# Nanobody design against a LigA subunit domain protein

The target is an extradiol ring-cleavage dioxygenase LigAB LigA subunit domain-containing protein from Acidobacteriota.

Target sequence: MSQRSVEQVIGRLATDEDFRRRFEAEREAVLQELIASGLPLTPVETRAILDLDFTACRRFARCIDARLQKISLRKFIQRRNDK

Starting nanobody, numbered sequentially along the chain: QVQLQESGGGLVQAGGSLRLSCTASGRTLRNYAMGWFRQAPGKDREFVAAIRWSSGSTDNAGSVKGRFTISRDNAKNTVYLQMNSLKPEDTAVYYCAAWFLVYSNNAENVLYWGQGTQVTVSS

Predicted structure:
């Protein structure tokens, strides 16, 4: 159960730009919200996620094919304005 | 990561007072509770006192209510435990601890521990 939660966090960091931006800015608050909403994480898993190298996370996300990326609100608005 | 460093332990006669300090470094403490657990020889770590960093609200174990006061200094990232009317039963290693606010005040929920400081109360 908690391993699946870890996979969800890692997967979102890799494919969801809005989540990555928020995680970089306020990772403690993001994790507390996830835990409060029912995403089980142990203290060991939580410490490991808090200690993630965000630069490495961004680099890895850039390696993932764009078709696998979640469309961000910024890019959605940009596309509408670029008519 | 958060690093915690305690100080202020020592030997004191029953009825005396000590003040423990714990300085945190690393991340902002905004989303944490911080506080103290203690461990007497042969016993499990037990909750003593906590302060929620952002609100300043506190909680004390029943055994120390009225005798121990927890406080914080936001500018120094430091939590204090003022221990008055000390008893021999208060003899223990006191550990500074930090955990998320969504968790209860249990040792198994602690994310970060200090190294501990010995408090010995002689009769």
């Amino acid at each position: 159960m908690s391993q699946r939660s870890v996979e969800q966090v890692i997967g979102r960091l890799a494919t969801d730009e809005d989540f990555r931006r928020r995680f970089e800015a306020e990772r403690e608050a993001v994790l507390q919200e996830l835990i409060a909403s029912g995403l089980p994480l142990t203290p060991v898993e939580t410490r490991a996620i808090l200690d993630l190298d965000f630069t490495a996370c961004r680099r890895f996300a850039r390696c993932i094919d764009a078709r696998l990326q979640k469309i961000s609100l910024r890019k959605f608005i940009q596309r509408r304005n670029d008519k | 990561q958060v690093q915690l460093q305690e100080s202020g332990g020592g030997l004191v006669q029953a009825g005396g007072s000590l003040r423990l300090s714990c300085t945190a470094s690393g991340r902002t403490l905004r989303n944490y509770a911080m506080g103290w657990f203690r461990q007497a020889p042969g016993k499990d770590r037990e909750f003593v006192a906590a302060i929620r960093w952002s609100s300043g609200s506190t909680d004390n174990a029943g055994s120390v209510k009225g005798r121990f006061t927890i406080s914080r200094d936001n500018a120094k990232n430091t939590v204090y435990l003022q221990m008055n009317s000390l008893k021999p039963e208060d003899t223990a290693v006191y550990y500074c601890a930090a955990w998320f606010l969504v968790y209860s005040n249990n040792a198994e929920n602690v994310l970060y521990w200090g190294q501990g400081t010995q408090v010995t109360v002689s009769s």

All structures and changes in binding here are computed predictions, not laboratory measurements.

## Y32→H and Y112→R

This mutant is classed as reducing predicted affinity. In the starting nanobody, Y32 in CDR1 rests against target E28, and Y112 in CDR3 against target R47. The mutant has no reliable pose, though an arginine beside target R47 could plausibly suffer charge repulsion. The starting sequence remains the working design.

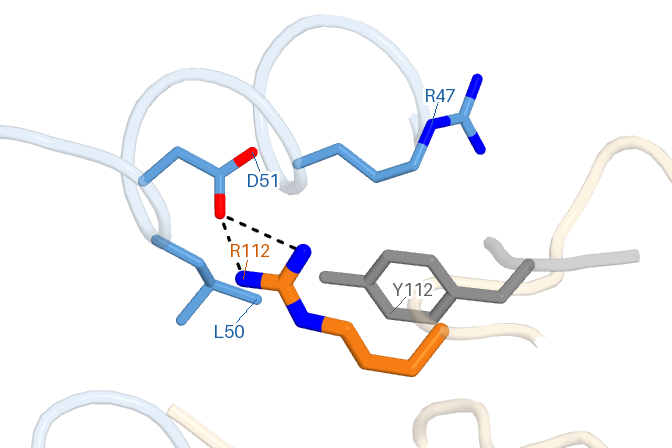
Y112→R near target R47, L50 and D51, with the old side chain gray, the new one orange and target residues blue. Only one of the repeated predictions is pictured each time, with dashes for its possible hydrogen bonds; the description keeps to bonds found in a majority of the models.

## T28→A and Y103→L

In silico, this mutant's affinity improves over the working design. Binder position 28, in CDR1, makes no steady contact with either side chain. In CDR3, leucine keeps the tyrosine's packing on target I35 but gives up its hydrogen bond to the backbone of target L41. Binder V102 shifts from target I35 to Q32, and binder N31 now bonds to that glutamine through its side chain instead of its backbone.

Leucine may suffice beside a nonpolar isoleucine, but neither swap can be credited alone. Both carry forward.

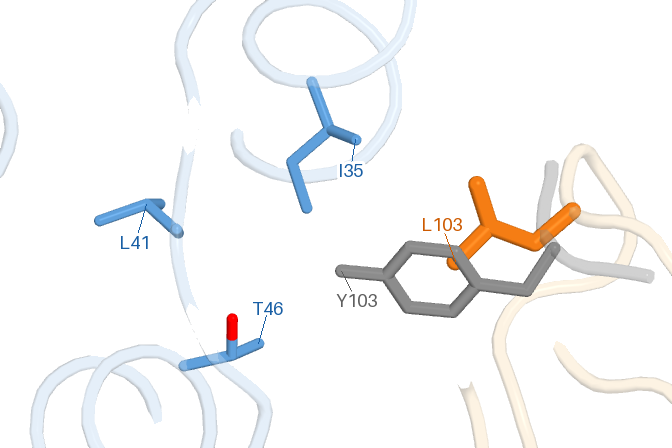
Y103→L with target I35, L41 and T46.

## F100→Y, V102→L and L103→F

These CDR3 swaps seem to diminish predicted affinity sharply. Binder F100 normally lies across target E28, L31, Q32, I35, T46 and L50, while binder V102 and L103 meet target Q32 and I35, respectively. Each replacement is larger, so crowding is possible, but no trustworthy pose emerges to show it.

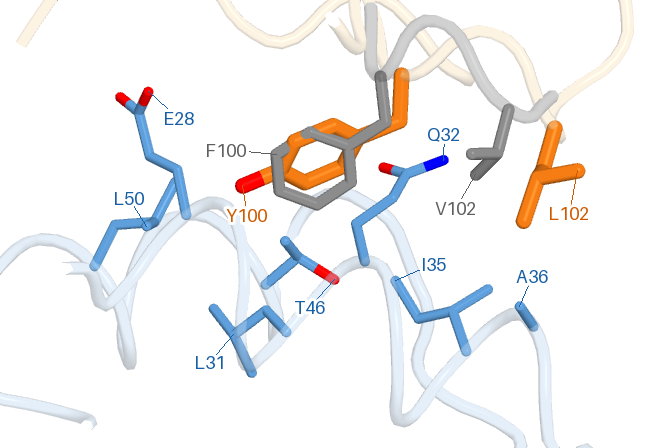
F100→Y and V102→L amid target residues including L31, Q32 and I35.

## Y32→F and Y112→H

The prediction marks this mutant as probably a much worse binder. The new phenylalanine still lies against target E28, and the histidine against target R47. Both positions lose a tyrosine hydroxyl, but the contacts do not explain the drop.

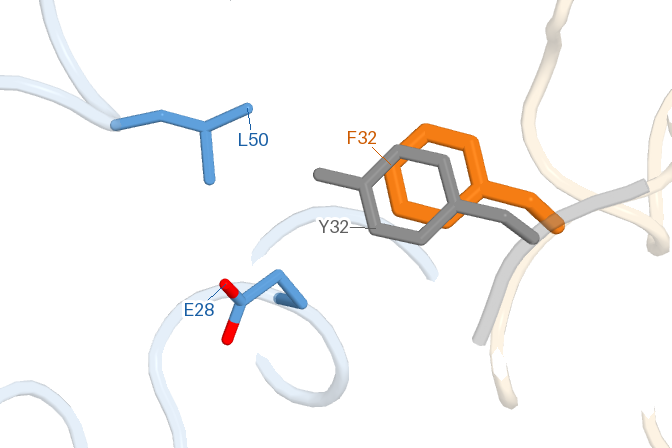
Y32→F beside target E28 and L50.

## R27→K and L101→Q

Per the model, this pair probably leaves recognition of the target intact. In CDR1, lysine preserves the arginine's salt bridge to target E28 and avoids its close approach to the target's own R27. In CDR3, the backbone hydrogen bond from binder position 101 to target Q32 fades to a glancing contact. Keeping the positive charge may be what matters at binder position 27. With no clear gain, the working design stands.

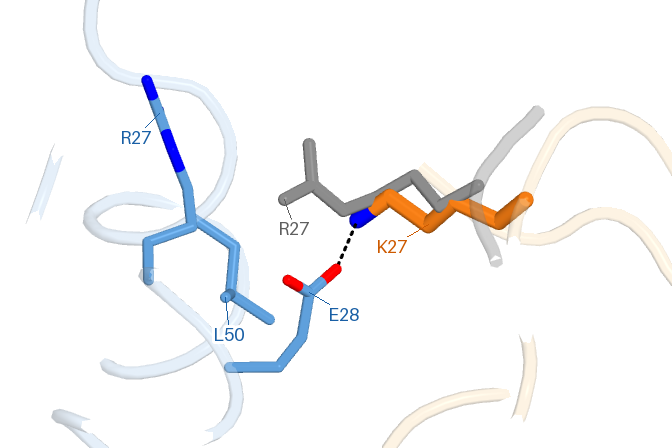
R27→K near target R27, E28 and L50.

## R27→Y and F100→L

This mutant falls in the affinity-reducing class by prediction. Uncharged tyrosine loses the salt bridge and only grazes target E28 and L50. Leucine retains target E28 and Q32 but loses L31, I35, T46 and L50. Binder V102 picks up target I35 and A36, which apparently cannot offset the lost charge pair and aromatic surface.

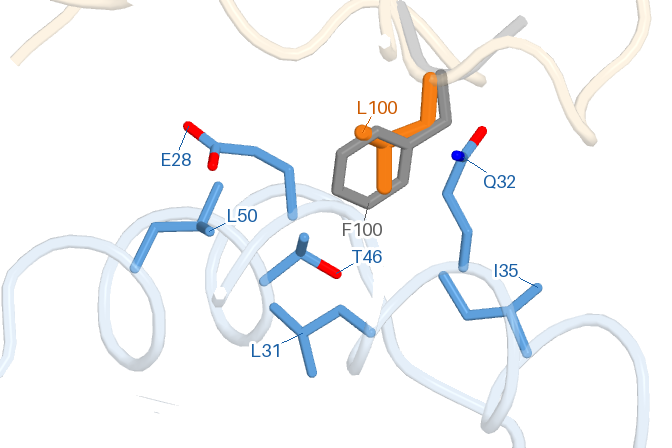
F100→L against target residues including E28, L31, Q32 and I35.

## N31→V, L111→D and Y112→W

Computed affinity declines steeply relative to the working design, and the pose is uncertain. Valine cannot make the side-chain hydrogen bond from binder N31, in CDR1, to target Q32. Aspartate puts a charge where CDR3's L111 fits against target P43 and T46, and tryptophan adds bulk beside target R47. Any of these could be costly.

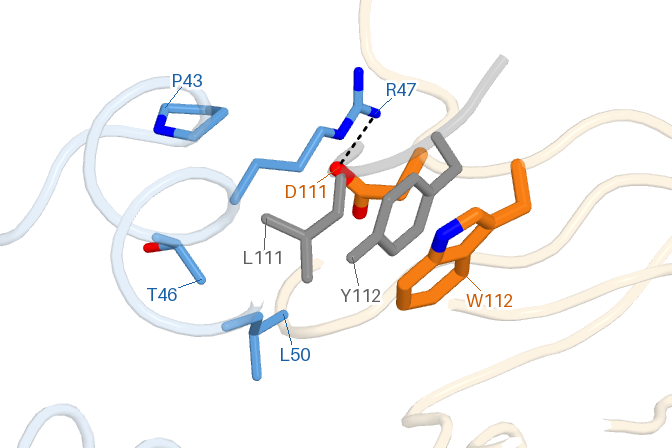
L111→D and Y112→W by target P43, T46, R47 and L50.

## R27→I, L101→G and Y112→R

In the prediction, these swaps seem to diminish affinity greatly. Isoleucine removes the charge that pairs with target E28, glycine may loosen the backbone that bonds to target Q32, and arginine again brings positive charge toward target R47. Without a dependable pose, these explanations remain inferences.

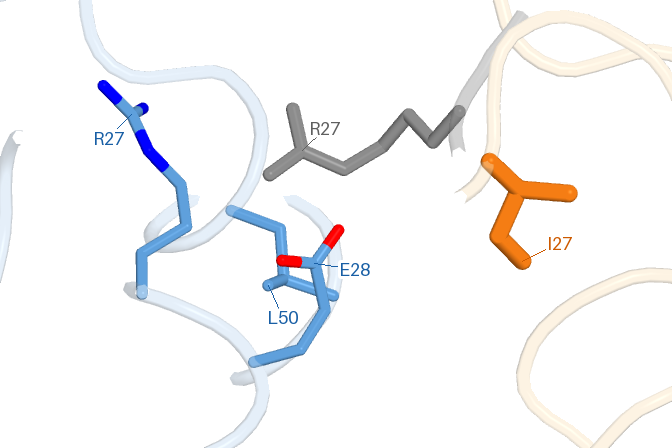
R27→I near target R27, E28 and L50.

## R27→H and V110→L

The computed verdict is probably a far worse binder, with no settled pose. Binder V110, in CDR3, only brushes target P43 and R47, so leucine's effect is hard to judge. Histidine is shorter than arginine and mostly neutral, and so is a poor salt-bridge partner for target E28. That fits the earlier swaps at binder position 27, where only the lysine mutant holds level.

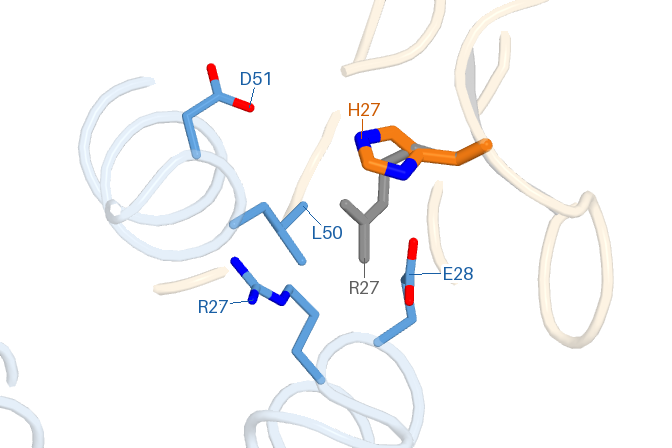
R27→H laid onto the working design's pose, near target R27, E28, L50 and D51.

## N31→A, L111→I and Y112→R

According to the model, this mutant probably impairs recognition severely. Alanine loses the hydrogen bond to target Q32, while isoleucine keeps the leucine's packing and its backbone bond to target R47. The new arginine forms a salt bridge with target D51 but sits close to the like-charged target R47.

Elsewhere, binder R27 trades its salt bridge with target E28 for a hydrogen bond to the backbone of target A25. Gaining one charge pair evidently need not make up for disturbing others.

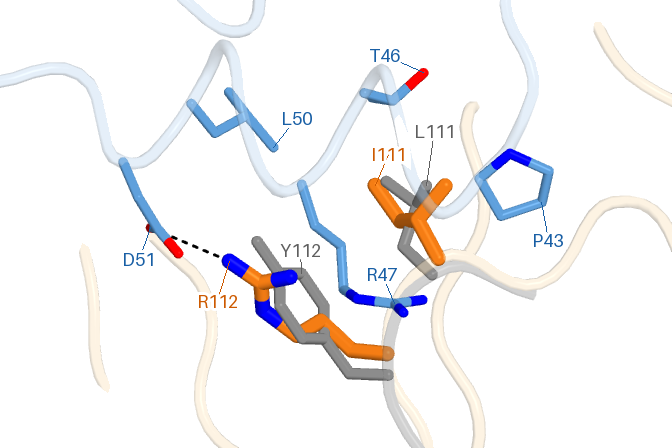
L111→I and Y112→R with target P43, T46, R47, L50 and D51.

## F100→L and L111→F

The predicted classification is strongly affinity-reducing. These swaps shrink the side chain covering target L31 and I35 and enlarge the one against target P43 and T46. No convincing pose results. Composition is unchanged, which suggests that the placement of nonpolar bulk matters.

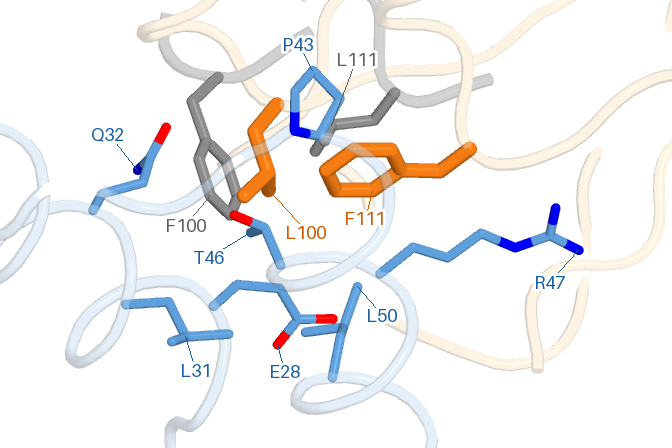
F100→L and L111→F facing target residues including L31, Q32, P43 and T46.

## L101→V and L103→Y

In silico, affinity declines relative to the working design. The restored tyrosine lies against target I35 and hydrogen-bonds to target T46 and the backbone of L41. However, binder position 101 loses its backbone bond to target Q32, binder N31 reverts to bonding through its backbone, and binder F100 slips off target L31. The added polar contacts may come at the expense of the central fit.

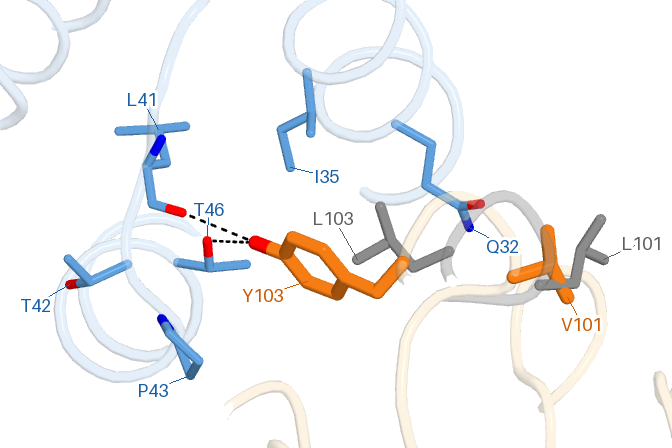
L103→Y and L101→V with target residues including Q32, I35, L41 and T46.

## L101→F, E108→L and L111→V

These CDR3 swaps seem to lower modelled affinity. Phenylalanine keeps the backbone bond to target Q32 and adds packing there, while binder position 108 only skims target P43 before and after. The shorter valine keeps its backbone bond to target R47, but its packing shifts from target P43 to R47. Binder N31 also loses its bond to target Q32, and binder F100 leaves target L50, so the cost may be spread across the interface.

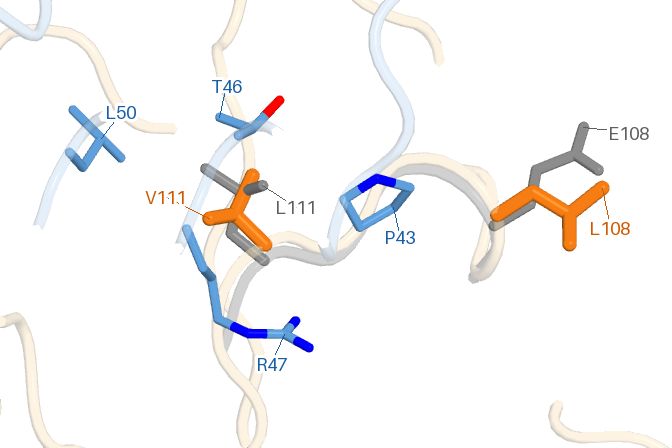
L111→V and E108→L near target P43, T46, R47 and L50.

## M34→I, S55→D and S104→P

The prediction labels this mutant probably a better binder. The positions lie in CDR1, CDR2 and CDR3, respectively, and none touches the target steadily before or after. Proline might stiffen CDR3, and isoleucine might alter internal packing, but the contacts offer no explanation. All three swaps join the working design.

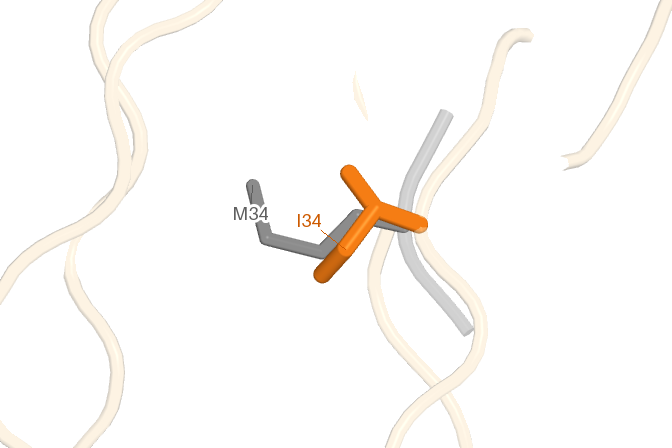
M34→I, with no target residue close enough to be drawn.

## F100→L and L101→K

Per the model, this pair probably impairs recognition. Lysine preserves the backbone bond to target Q32, but the leucine at binder position 100 now packs only against that glutamine. Losing the ring's broad coverage is the likelier cause, consistent with both earlier mutants carrying F100→L.

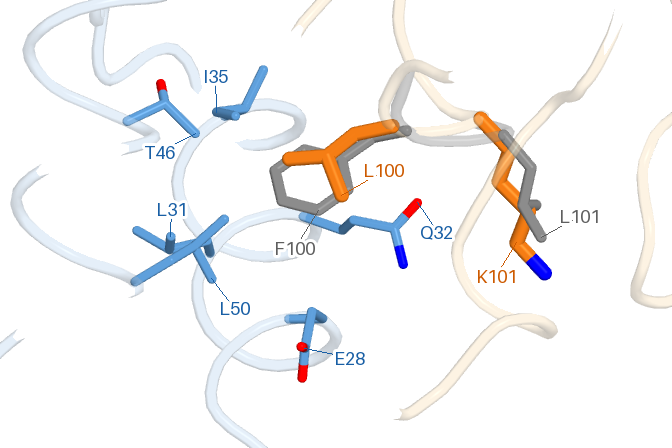
F100→L and L101→K with target residues including L31, Q32, I35 and L50.

## N31→G, A33→R and L103→Y

This mutant is classed as lowering predicted affinity. Glycine gives up packing on target E28 and bonds to target Q32 only through its backbone. Binder position 33, also in CDR1, has no steady contact either way. Tyrosine again bonds to target L41 and T46, and now reaches P43 as well as I35. As before, a richer set of contacts at binder position 103 does not guarantee a better prediction.

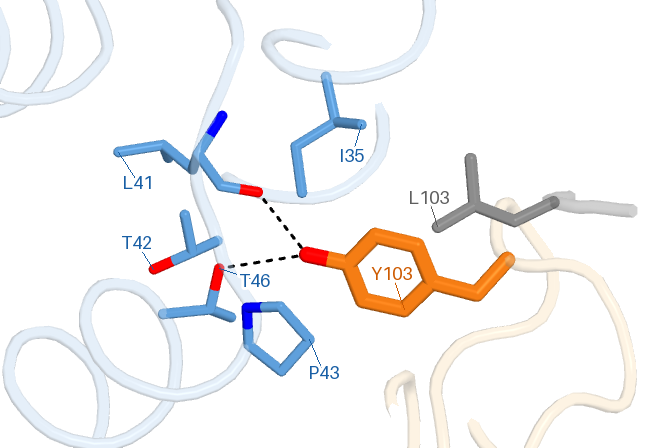
L103→Y with target I35, L41, T42, P43 and T46.

## L101→S and L111→Y

Computed affinity falls far below that of the working design, and no pose is reliable. Serine could in principle retain a backbone bond to target Q32. Tyrosine, like phenylalanine earlier, may be too bulky for the site at target P43 and T46, although neither ring is tested alone.

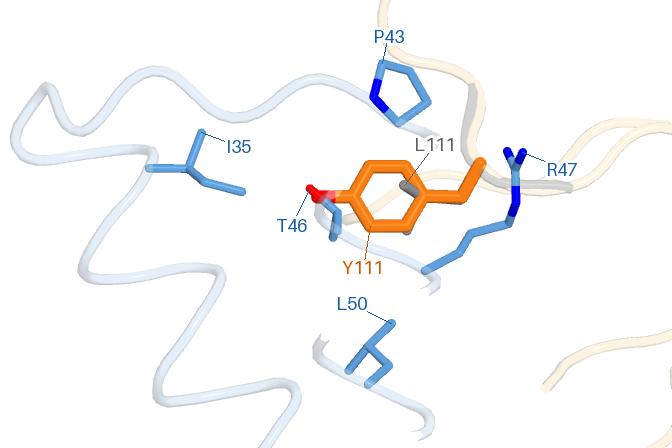
L111→Y laid onto the working design's pose, near target residues including P43, T46 and R47.

## A33→R and V102→I

This pair seems to enhance predicted affinity. The arginine again makes no steady contact. Isoleucine loses the valine's backbone bond to target Q32 but extends its packing from Q32 to I35 and A36. Meanwhile, binder L103 leaves target I35, and binder R27 and F100 lose touch with target L50.

Better coverage of the target helix is a plausible explanation, though an indirect effect of the arginine cannot be excluded. Both swaps are kept.

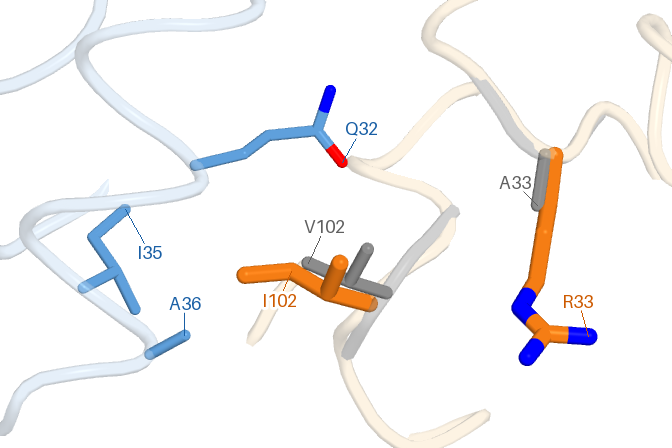
V102→I and A33→R, with target Q32, I35 and A36.

## What this target wants from a binder

The best design carries T28→A, A33→R, M34→I, S55→D, V102→I, Y103→L and S104→P. It is predicted to bind far better than the starting nanobody, with moderate confidence in the modelled interface.

Final sequence: QVQLQESGGGLVQAGGSLRLSCTASGRALRNYRIGWFRQAPGKDREFVAAIRWSDGSTDNAGSVKGRFTISRDNAKNTVYLQMNSLKPEDTAVYYCAAWFLILPNNAENVLYWGQGTQVTVSS

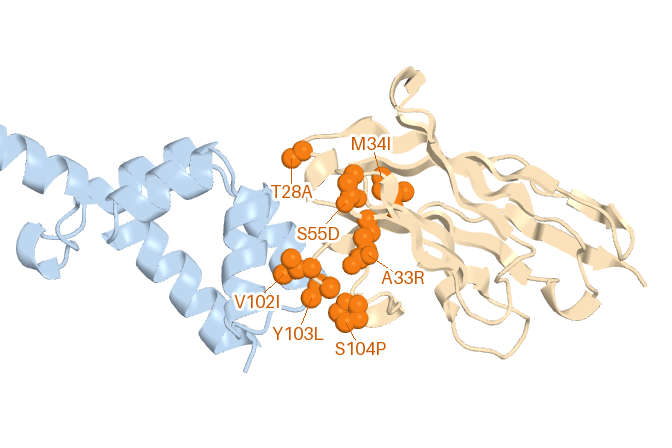
The final complex, with the target pale blue, the binder pale orange and side chains that differ from the start as orange spheres.

The predictions favor nonpolar CDR3 side chains fitted to the target's helices. Binder F100 spans target E28, L31, Q32, I35 and T46, and binder I102 extends that coverage to A36. Binder L111 suits target P43, T46 and R47, with binder Y112 alongside R47. On the polar side, they favor arginine or lysine at binder position 27 to pair with target E28, binder Y32 against that same glutamate, and hydrogen bonds to target Q32 from binder N31 and the backbone of binder L101.

They disfavor mutants that remove the charge at binder position 27, shrink F100, put a ring at 103 or 111, or replace N31 or Y112. Because every swap comes in combination, these are patterns rather than isolated effects. Positions away from the contact surface also deserve attention, since changing only those can improve predicted binding.